A surface that mixes nonpolar side chains with charged and hydrogen-bonding groups poses a chemical problem: a binder must shield the greasy patches from water without stranding polar groups that need partners. Here that surface belongs to a prevent-host-death family protein from Streptomycetaceae, and the binder is a 73-residue minibinder with two helices.

Target sequence: MTTTPVEANLSELLQKPTDTIARMQSNAHRGIRLHRRGEEDLYLTTAARAEEAVLAVDSTTRIFVAMMKSDPQAVKILTHVFPDAFPWVRYLPDAAVREFLVEFVETARAAVDLDNVSLLAPVIAAWKSTALVHADPELRQALTEPKGDDLGPVEPPEVPGE

Starting binder: NEESEEASEEIEARIEFLKQAQQILIQAIERVIQEIKDSEGDPEKREELEDELEQLLKMLIRVGQELVRALSQ

A model of the two together, with the target as the first chain:
Amino acid sequence: MTTTPVEANLSELLQKPTDTIARMQSNAHRGIRLHRRGEEDLYLTTAARAEEAVLAVDSTTRIFVAMMKSDPQAVKILTHVFPDAFPWVRYLPDAAVREFLVEFVETARAAVDLDNVSLLAPVIAAWKSTALVHADPELRQALTEPKGDDLGPVEPPEVPGE
Amino acid sequence: NEESEEASEEIEARIEFLKQAQQILIQAIERVIQEIKDSEGDPEKREELEDELEQLLKMLIRVGQELVRALSQ
């Protein structure tokens, strides 16, 4: 974390591909963030680095699934350590944390069965977004406080898998 | 560029260390799970093993987060 992130416009890659790739490979993270006009940023890295990241997540996911198959007490332990993995769950109501745990476990089992850990990312992102809403007192109050001529109560954000 | 190259080598060494730590922790967790199964009838030993499992899981979570960060940032 002591290095500055390497960034470029996508056009720089198209105009100077060898130079841009050299910048990517020479930095500490072997990656470069590419900005696009009005579009989501892209991230370019080597195939090897991307594969290593997938393997790291897959290995952790597989041991969690194995724990849950092997020991009914493992679910209690996993629930207790969940805030270490996802610190933002402390902003969720207890019922929502239980819902997240159930969906996470079901998705992790599918991810292992299908050999595709990327299935976890949207579940985590959706619950993190929900937790961030709860963590913002002004936003939380705006979403839960009834007001007279308001357009009516706002429904909670939808979460993937519900 | 010499500082950039040294930073890249440092990150690669950190990645290898974190991969090794992850494997060691996974093996330790598997061992503790088996010991918990074998501790039926000894509530004190079972509680100690469950505390150990919780600590190993916390370490595994941290190692996994650091490994993903090093690989992608």
């Amino acid at each position: 974390m002591t290095t500055t992130p390497v960034e470029a416009n996508l056009s720089e890659l198209l105009q100077k591909p060898t130079d841009t790739i050299a910048r990517m490979q020479s930095n500490a993270h072997r990656g470069i963030r590419l900005h696009r006009r009005g579009e989501e940023d892209l991230y370019l890295t080597t195939a090897a680095r991307a594969e290593e990241a997938v393997l790291a997540v897959d290995s952790t996911t597989r041991i969690f699934v194995a724990m849950m198959k092997s020991d009914p007490q493992a679910v209690k332990i996993l629930t207790h350590v969940f805030p270490d993995a996802f610190p933002w769950v402390r902003y969720l109501p207890d019922a929502a944390v239980r819902e997240f745990l159930v969906e996470f476990v079901e998705t992790a089992r599918a991810a292992v069965d299908l050999d595709n850990v990327s299935l976890l990312a949207p579940v985590i992102a959706a619950w993190k977004s929900t937790a961030l809403v709860h963590a913002d007192p002004e936003l939380r109050q705006a979403l839960t406080e009834p007001k007279g001529d308001d357009l009516g109560p706002v429904e909670p954000p939808e979460v993937p898998g519900e | 560029n010499e500082e950039s190259e040294e930073a890249s080598e440092e990150i690669e060494a950190r990645i290898e260390f974190l991969k090794q730590a992850q494997q060691i922790l996974i093996q330790a967790i598997e061992r503790v799970i088996q010991e918990i199964k074998d501790s039926e009838g000894d509530p004190e030993k079972r509680e100690e093993l469950e505390d150990e499992l919780e600590q190993l899981l916390k370490m595994l979570i941290r190692v996994g987060q650091e490994l993903v960060r090093a690989l992608s940032q």

All structures and changes in binding described here are computational predictions, with no laboratory measurement behind them. Every substitution is in the binder. Each mutant is built on, and compared with, the parent sequence, meaning the leading design at that point.

## Mutant 1: positions 50 and 67

Lysine goes in place of Glu50, which rests against the target's Ile77, and asparagine in place of Leu67, which touches the target's Ala56. The pair is predicted to be harmless but brings no gain, so the parent stays. The binder adopts a different pose: Lys50 forms a salt bridge with target Glu138 and touches Ala142, while Asn67 hydrogen-bonds to target Glu103. This tie therefore says little about what the original site tolerates.

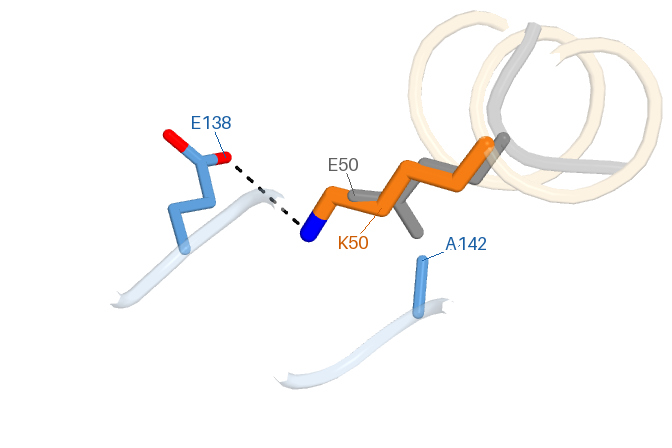
Lysine in place of Glu50 near target Glu138 and Ala142, with the old binder laid onto the new pose (old side chain gray, new one orange, target residues blue). Each close-up shows one of several predicted models, with close polar atoms joined by dashes; the description keeps to bonds found in a majority of the models.

## Mutant 2: positions 68 and 71

Phenylalanine replaces Val68, which grazes the target's Ala56 and Val57. Methionine replaces Leu71, which lies against the target's Arg49, Glu52 and Ala53. The modelled interaction gets weaker. No reliable pose emerges, leaving no new contacts to inspect. The ring may be too bulky, or flexible methionine may fit less snugly than leucine.

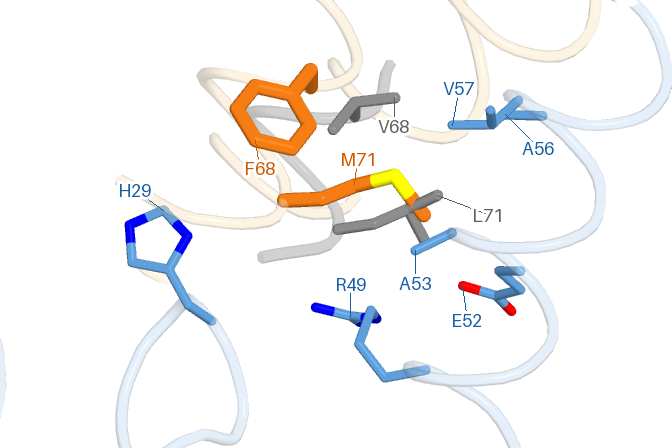
Methionine at 71 and phenylalanine at 68, with target Arg49, Glu52, Ala53, Ala56 and Val57.

## Mutant 3: positions 65 and 68

This mutant has leucine in place of both Gln65 and Val68. The glutamine hydrogen-bonds to the backbone of target Asp84 and Ala85; the valine only brushes target Ala56 and Val57. The modelled interface improves, and this becomes the parent sequence. Leu68 now sits against target Ala53 and Val57, while Leu65 gives up the hydrogen bonds and keeps only faint contact. Leucine's extra reach at 68 may fill space that valine leaves empty, although neither substitution is tested alone.

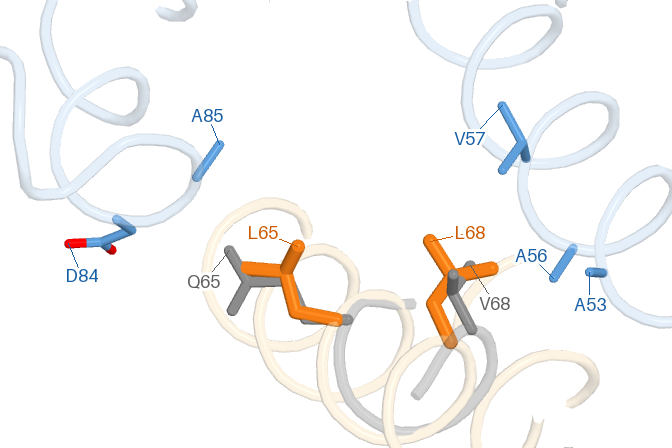
Leucines at 68 and 65, with target Ala53, Ala56, Val57, Asp84 and Ala85.

## Mutant 4: positions 7 and 71

Aspartate goes in place of Ala7, which has no regular target partner, and isoleucine in place of Leu71, beside the target's Arg49, Glu52 and Ala53. The mutant underperforms in silico. Ile71 keeps those neighbours and Asp7 skims target Ala28, but binder Ala70 loses its backbone hydrogen bond to target His29. Isoleucine branches closer to the backbone than leucine and might shift the helix end; the new charge could also contribute.

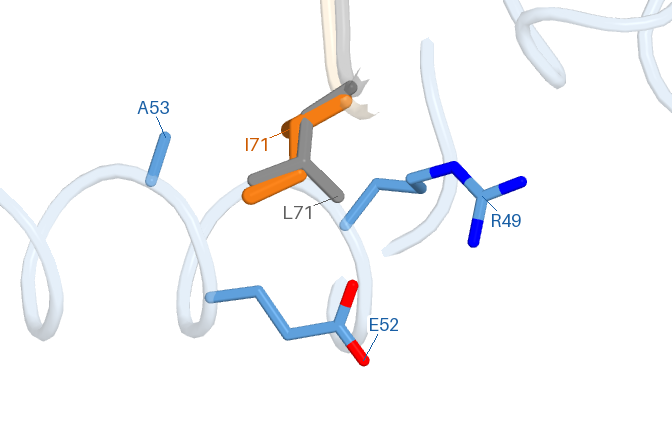
Isoleucine in place of Leu71, with target Arg49, Glu52 and Ala53.

## Mutant 5: positions 58 and 61

Serine replaces Lys58, which leans on the target's Val81, and phenylalanine replaces Ile61, set among the target's Phe64, Val81, Asp84 and Ala85. The modelled interface deteriorates sharply, and the binder cannot be placed with confidence. A rigid ring may overcrowd the space around 61, while serine is probably too short to supply lysine's contact.

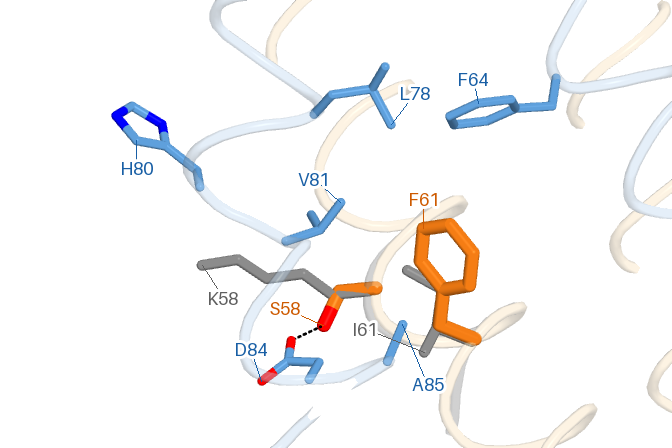
Phenylalanine at 61 and serine at 58, with target Phe64, Val81, Asp84 and Ala85.

## Mutant 6: positions 22 and 60

Tryptophan takes the place of Gln22, which hydrogen-bonds to the target's Thr60 and the backbone of its Ala56. Arginine takes the place of Leu60, in light contact with target Thr60 and Ile63. The combination is predicted to be very harmful, with no dependable pose. Plausibly, tryptophan cannot reproduce the amide's hydrogen bonds, and arginine brings a charge into largely nonpolar surroundings.

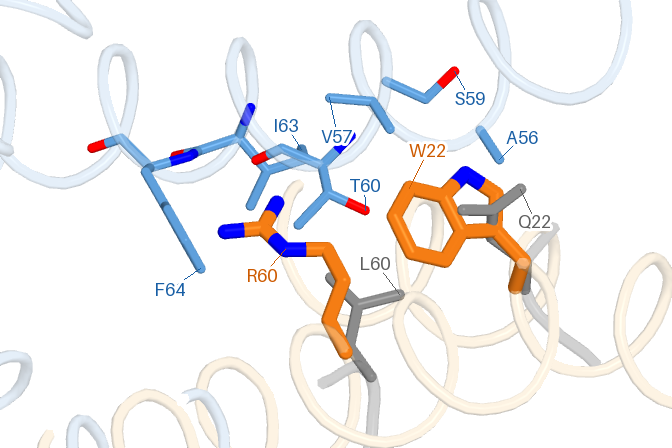
Tryptophan at 22 and arginine at 60, laid onto the parent's pose, with target Ala56, Ser59, Thr60 and Ile63.

## Mutant 7: positions 67 and 71

Here phenylalanine replaces Leu67, over the target's Ala56, and tyrosine replaces Leu71, against the target's Arg49, Glu52 and Ala53. The modelled interaction gets much weaker, and the binder's position becomes uncertain. Target alanines let a helix approach closely, so aromatic rings may hold the two surfaces apart.

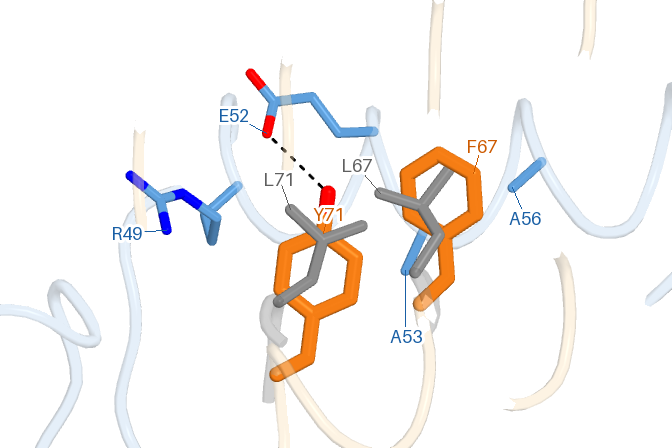
Tyrosine at 71 and phenylalanine at 67, with target Arg49, Glu52, Ala53 and Ala56.

## Mutant 8: positions 10 and 71

Serine stands in for Glu10, which makes no lasting target contact, and glutamine for Leu71, the neighbour of target Arg49, Glu52 and Ala53. This mutant badly underperforms in silico and yields no trustworthy complex. Despite the nearby charges, position 71 may need leucine's shape against the carbon portions of those side chains. Serine could also destabilize the binder's first helix.

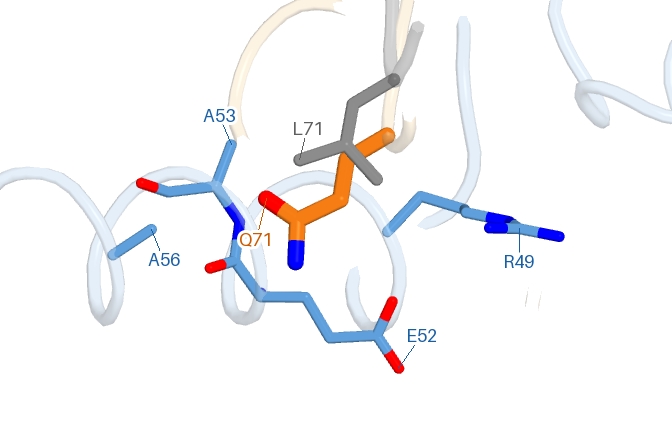
Glutamine in place of Leu71, with target Arg49, Glu52, Ala53 and Ala56.

## Mutant 9: positions 7 and 67

Leucine goes in place of Ala7, which lacks a consistent target partner, and threonine in place of Leu67, which covers target Ala56. The modelled interface deteriorates severely, and no clear arrangement is found. Threonine offers less nonpolar surface and is less suited to a helix, which may account for the loss, but crowding at 7 remains possible.

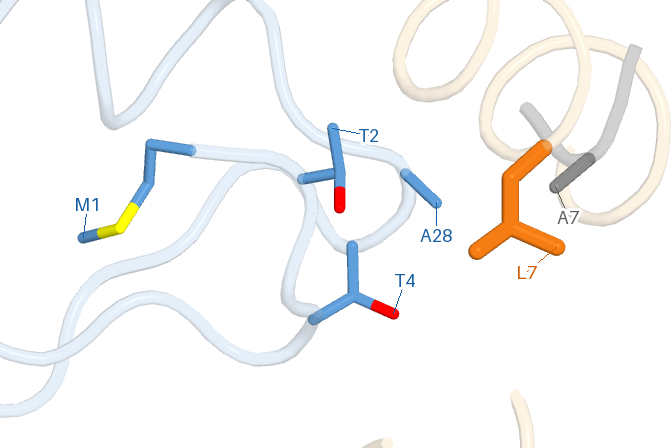
Leucine in place of Ala7, with target Met1, Thr2, Thr4 and Ala28.

## Mutant 10: positions 64 and 72

Threonine replaces Gly64, which has no stable target contact. Glutamine replaces Ser72, whose backbone hydrogen-bonds to the target's Tyr43. The modelled interaction gets much stronger, and both substitutions enter the parent sequence.

Thr64 hydrogen-bonds to target Thr60, and binder Leu60 settles against target Thr60 and Ile63. Gln72 merely grazes target His29 and Tyr43, and binder Gln73 loses a backbone hydrogen bond to that histidine. The contacts suggest that threonine fills a gap left by glycine and pairs with a hydroxyl, though its contribution is not isolated.

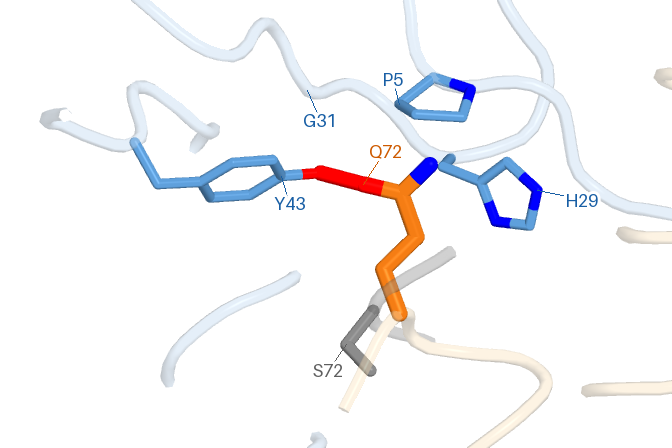
Glutamine in place of Ser72, with target Pro5, His29, Gly31 and Tyr43.

## Mutant 11: positions 15 and 67

Valine takes the place of Ile15, just within reach of target Arg49, and lysine takes the place of Leu67, against target Ala56. Together they are predicted to be strongly harmful, leaving the pose unresolved. Lysine may bury a charge against alanine, which cannot pair with it, and the shorter valine could loosen nearby packing.

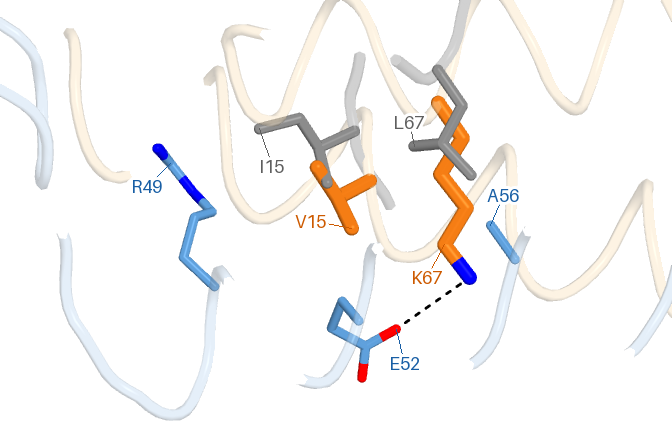
Lysine at 67 and valine at 15, with target Arg49, Glu52 and Ala56.

## Mutant 12: positions 57 and 70

Phenylalanine replaces Leu57, which contacts the target's Phe64 and Met67. Aspartate replaces Ala70, whose backbone hydrogen-bonds to target His29. The modelled interface is essentially unchanged in quality, so the parent is retained. Phe57 adds target Val81 to its partners, and Asp70 preserves the hydrogen bond, which needs only main-chain atoms. Gains may be offset elsewhere: binder Leu60 loses target Ile63, and binder Ile61 loses target Phe64.

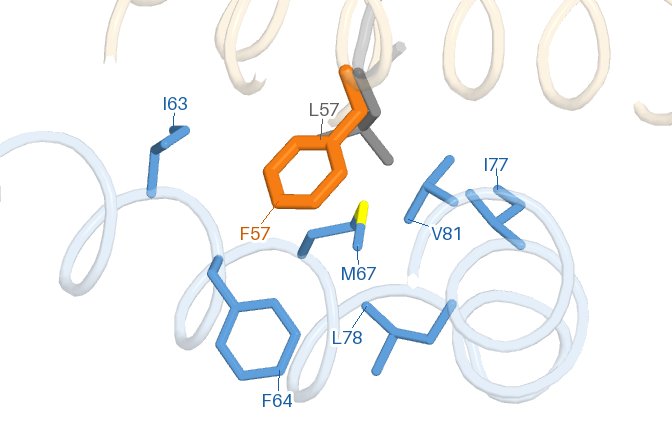
Phenylalanine in place of Leu57, with target Phe64, Met67, Ile77, Leu78 and Val81.

## Mutant 13: positions 57 and 72

Alanine goes in place of Leu57, next to target Phe64 and Met67, and phenylalanine in place of Gln72, which skirts target His29 and Tyr43. The pair is predicted to be harmless, without displacing the parent. Ala57 retains only target Phe64, whereas Phe72 lies against target Tyr43 and Ala53. Either position 57 is forgiving about size, or the new ring compensates for the smaller side chain.

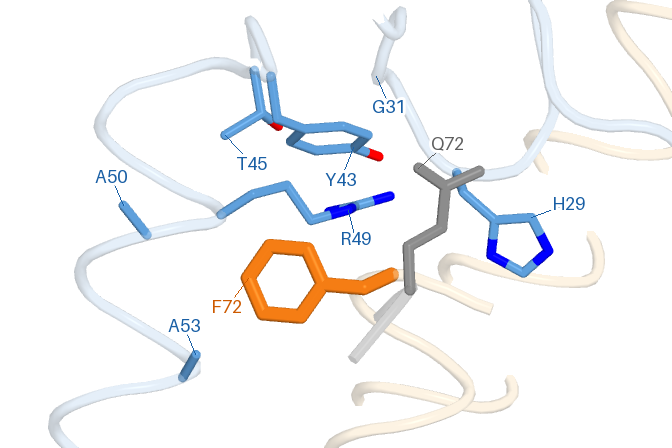
Phenylalanine in place of Gln72, with target His29, Tyr43, Arg49 and Ala53.

## Mutant 14: positions 61 and 69

Leucine replaces Ile61, which meets the target's Phe64, Val81, Asp84 and Ala85. Glutamate replaces Arg69, which has no persistent target partner. The mutant outperforms its parent in silico, and both substitutions are carried forward.

Leu61 keeps target Phe64 and Ala85 and now reaches Phe82 and Phe104. Binder Arg62 gains a hydrogen bond to the backbone of target Asp84, while Glu69 remains unengaged. Branching farther from the backbone probably lets leucine enter this aromatic cluster without the bulk of a ring. An indirect effect of the charge reversal cannot be excluded.

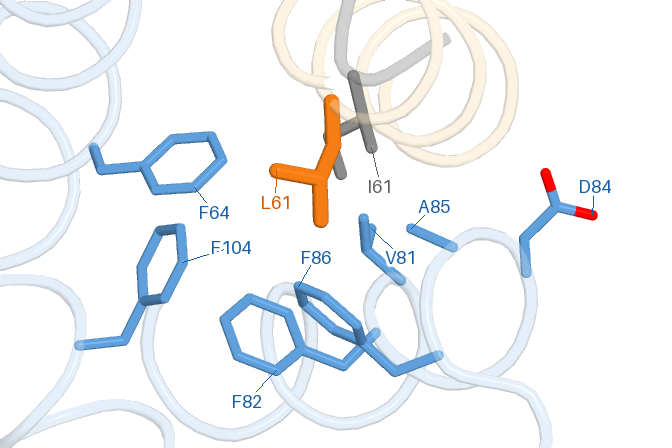
Leucine in place of Ile61, with target Phe64, Val81, Phe82, Ala85 and Phe104.

## Mutant 15: positions 29 and 70

Lysine stands in for Ile29, at the edge of target Ile63, and valine for Ala70, whose backbone bonds to target His29. The modelled interaction gets far weaker, with no convincing placement of the binder. Lysine may disrupt nonpolar packing. Since aspartate is tolerated at 70 in mutant 12, any penalty from valine more likely reflects its branching near the backbone than its size.

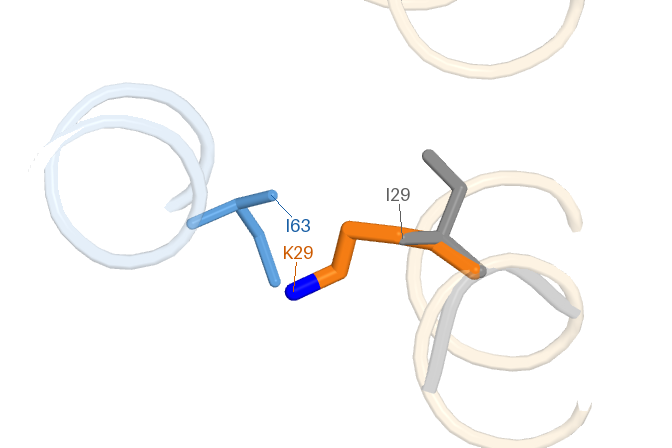
Lysine in place of Ile29, laid onto the parent's pose, with target Ile63.

## Mutant 16: positions 11 and 64

Leucine replaces Ile11, which nestles among the target's Met1, Thr3, Ala28 and His29. Valine replaces Thr64, which touches and hydrogen-bonds to target Thr60. The modelled interface deteriorates. Leu11 keeps only Ala28 and His29 of those partners; Val64 keeps its contact but cannot hydrogen-bond. Valine closely matches threonine in shape, so the hydroxyl may matter, although the poorer fit at 11 could equally explain the loss.

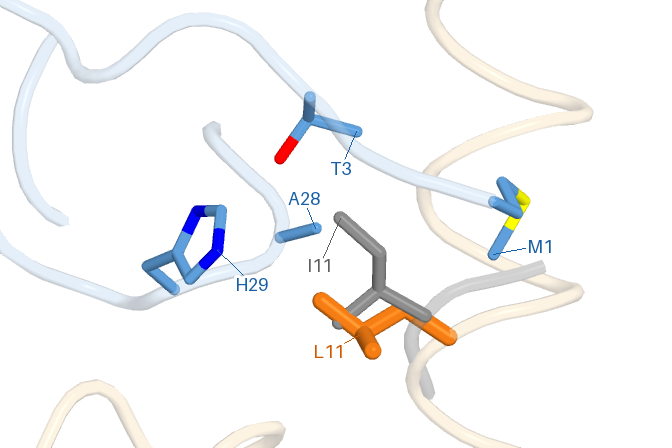
Leucine in place of Ile11, with target Met1, Thr3, Ala28 and His29.

## Mutant 17: positions 19 and 65

Leucine goes in place of Lys19, the salt-bridge partner of target Glu52, and phenylalanine in place of Leu65, which now rests against target Phe86. The mutant underperforms in silico by a wide margin. Leu19 has no lasting target contact, whereas Phe65 meets target Phe86, Phe104 and Ile124. Losing the salt bridge may outweigh the added packing, or the ring may strain the fit.

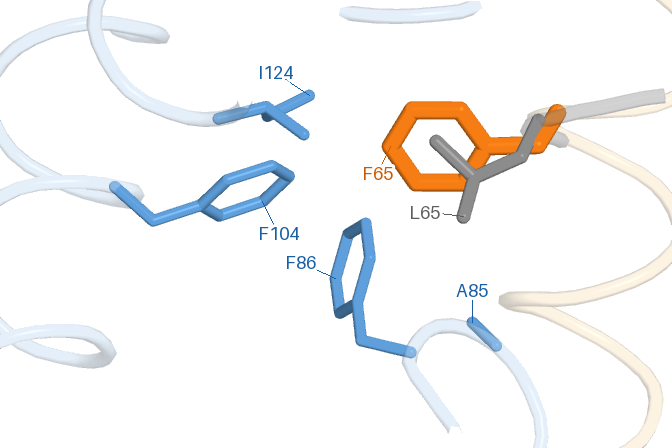
Phenylalanine in place of Leu65, with target Ala85, Phe86, Phe104 and Ile124.

## What the predictions favor

The best design overall is mutant 14, with a confidently modelled interface that far outperforms the start in silico. It carries Leu61, Thr64, Leu65, Leu68, Glu69 and Gln72.

Final binder: NEESEEASEEIEARIEFLKQAQQILIQAIERVIQEIKDSEGDPEKREELEDELEQLLKMLLRVTLELLEALQQ

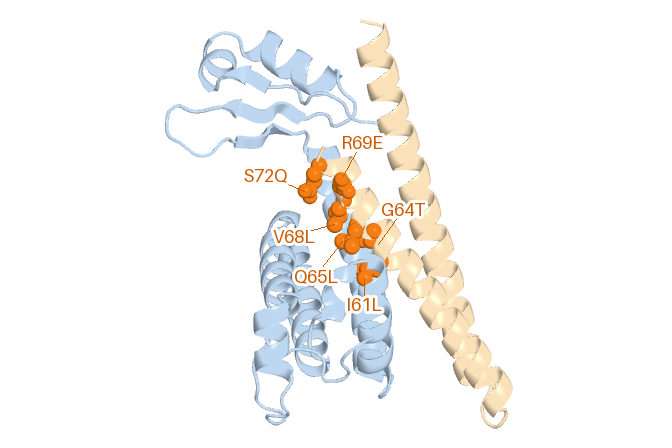
The final complex, with the target pale blue, the binder pale orange and side chains that differ from the start as orange spheres.

Because substitutions come in pairs, preferences at single positions remain inferences. The predictions favor a leucine-rich face on the binder's second helix. Leu61 reaches the target's Phe64, Phe82 and Phe104, Leu65 meets its Phe86, and Leu60 lies against its Thr60 and Ile63. Leu67, Leu68 and Leu71 cover the target's surface around Ala53, Ala56 and Val57. Binder positions 57 and 72 appear more permissive.

The favored polar groups have specific partners: binder Thr64 and Gln22 with target Thr60, binder Lys19 with target Glu52, and the backbone of binder residue 70 with target His29. Binder Ile11 adds nonpolar contact with the target's N-terminus and the loop at Ala28.

The predictions argue against aromatic rings at binder positions 22, 61, 65, 67, 68 and 71, positive charges at 29, 60 and 67, and removing Lys19 or the hydroxyl at 64. Above all, they favor keeping Leu67 and Leu71: every mutant that replaces either one fares worse in the model or moves to a different pose.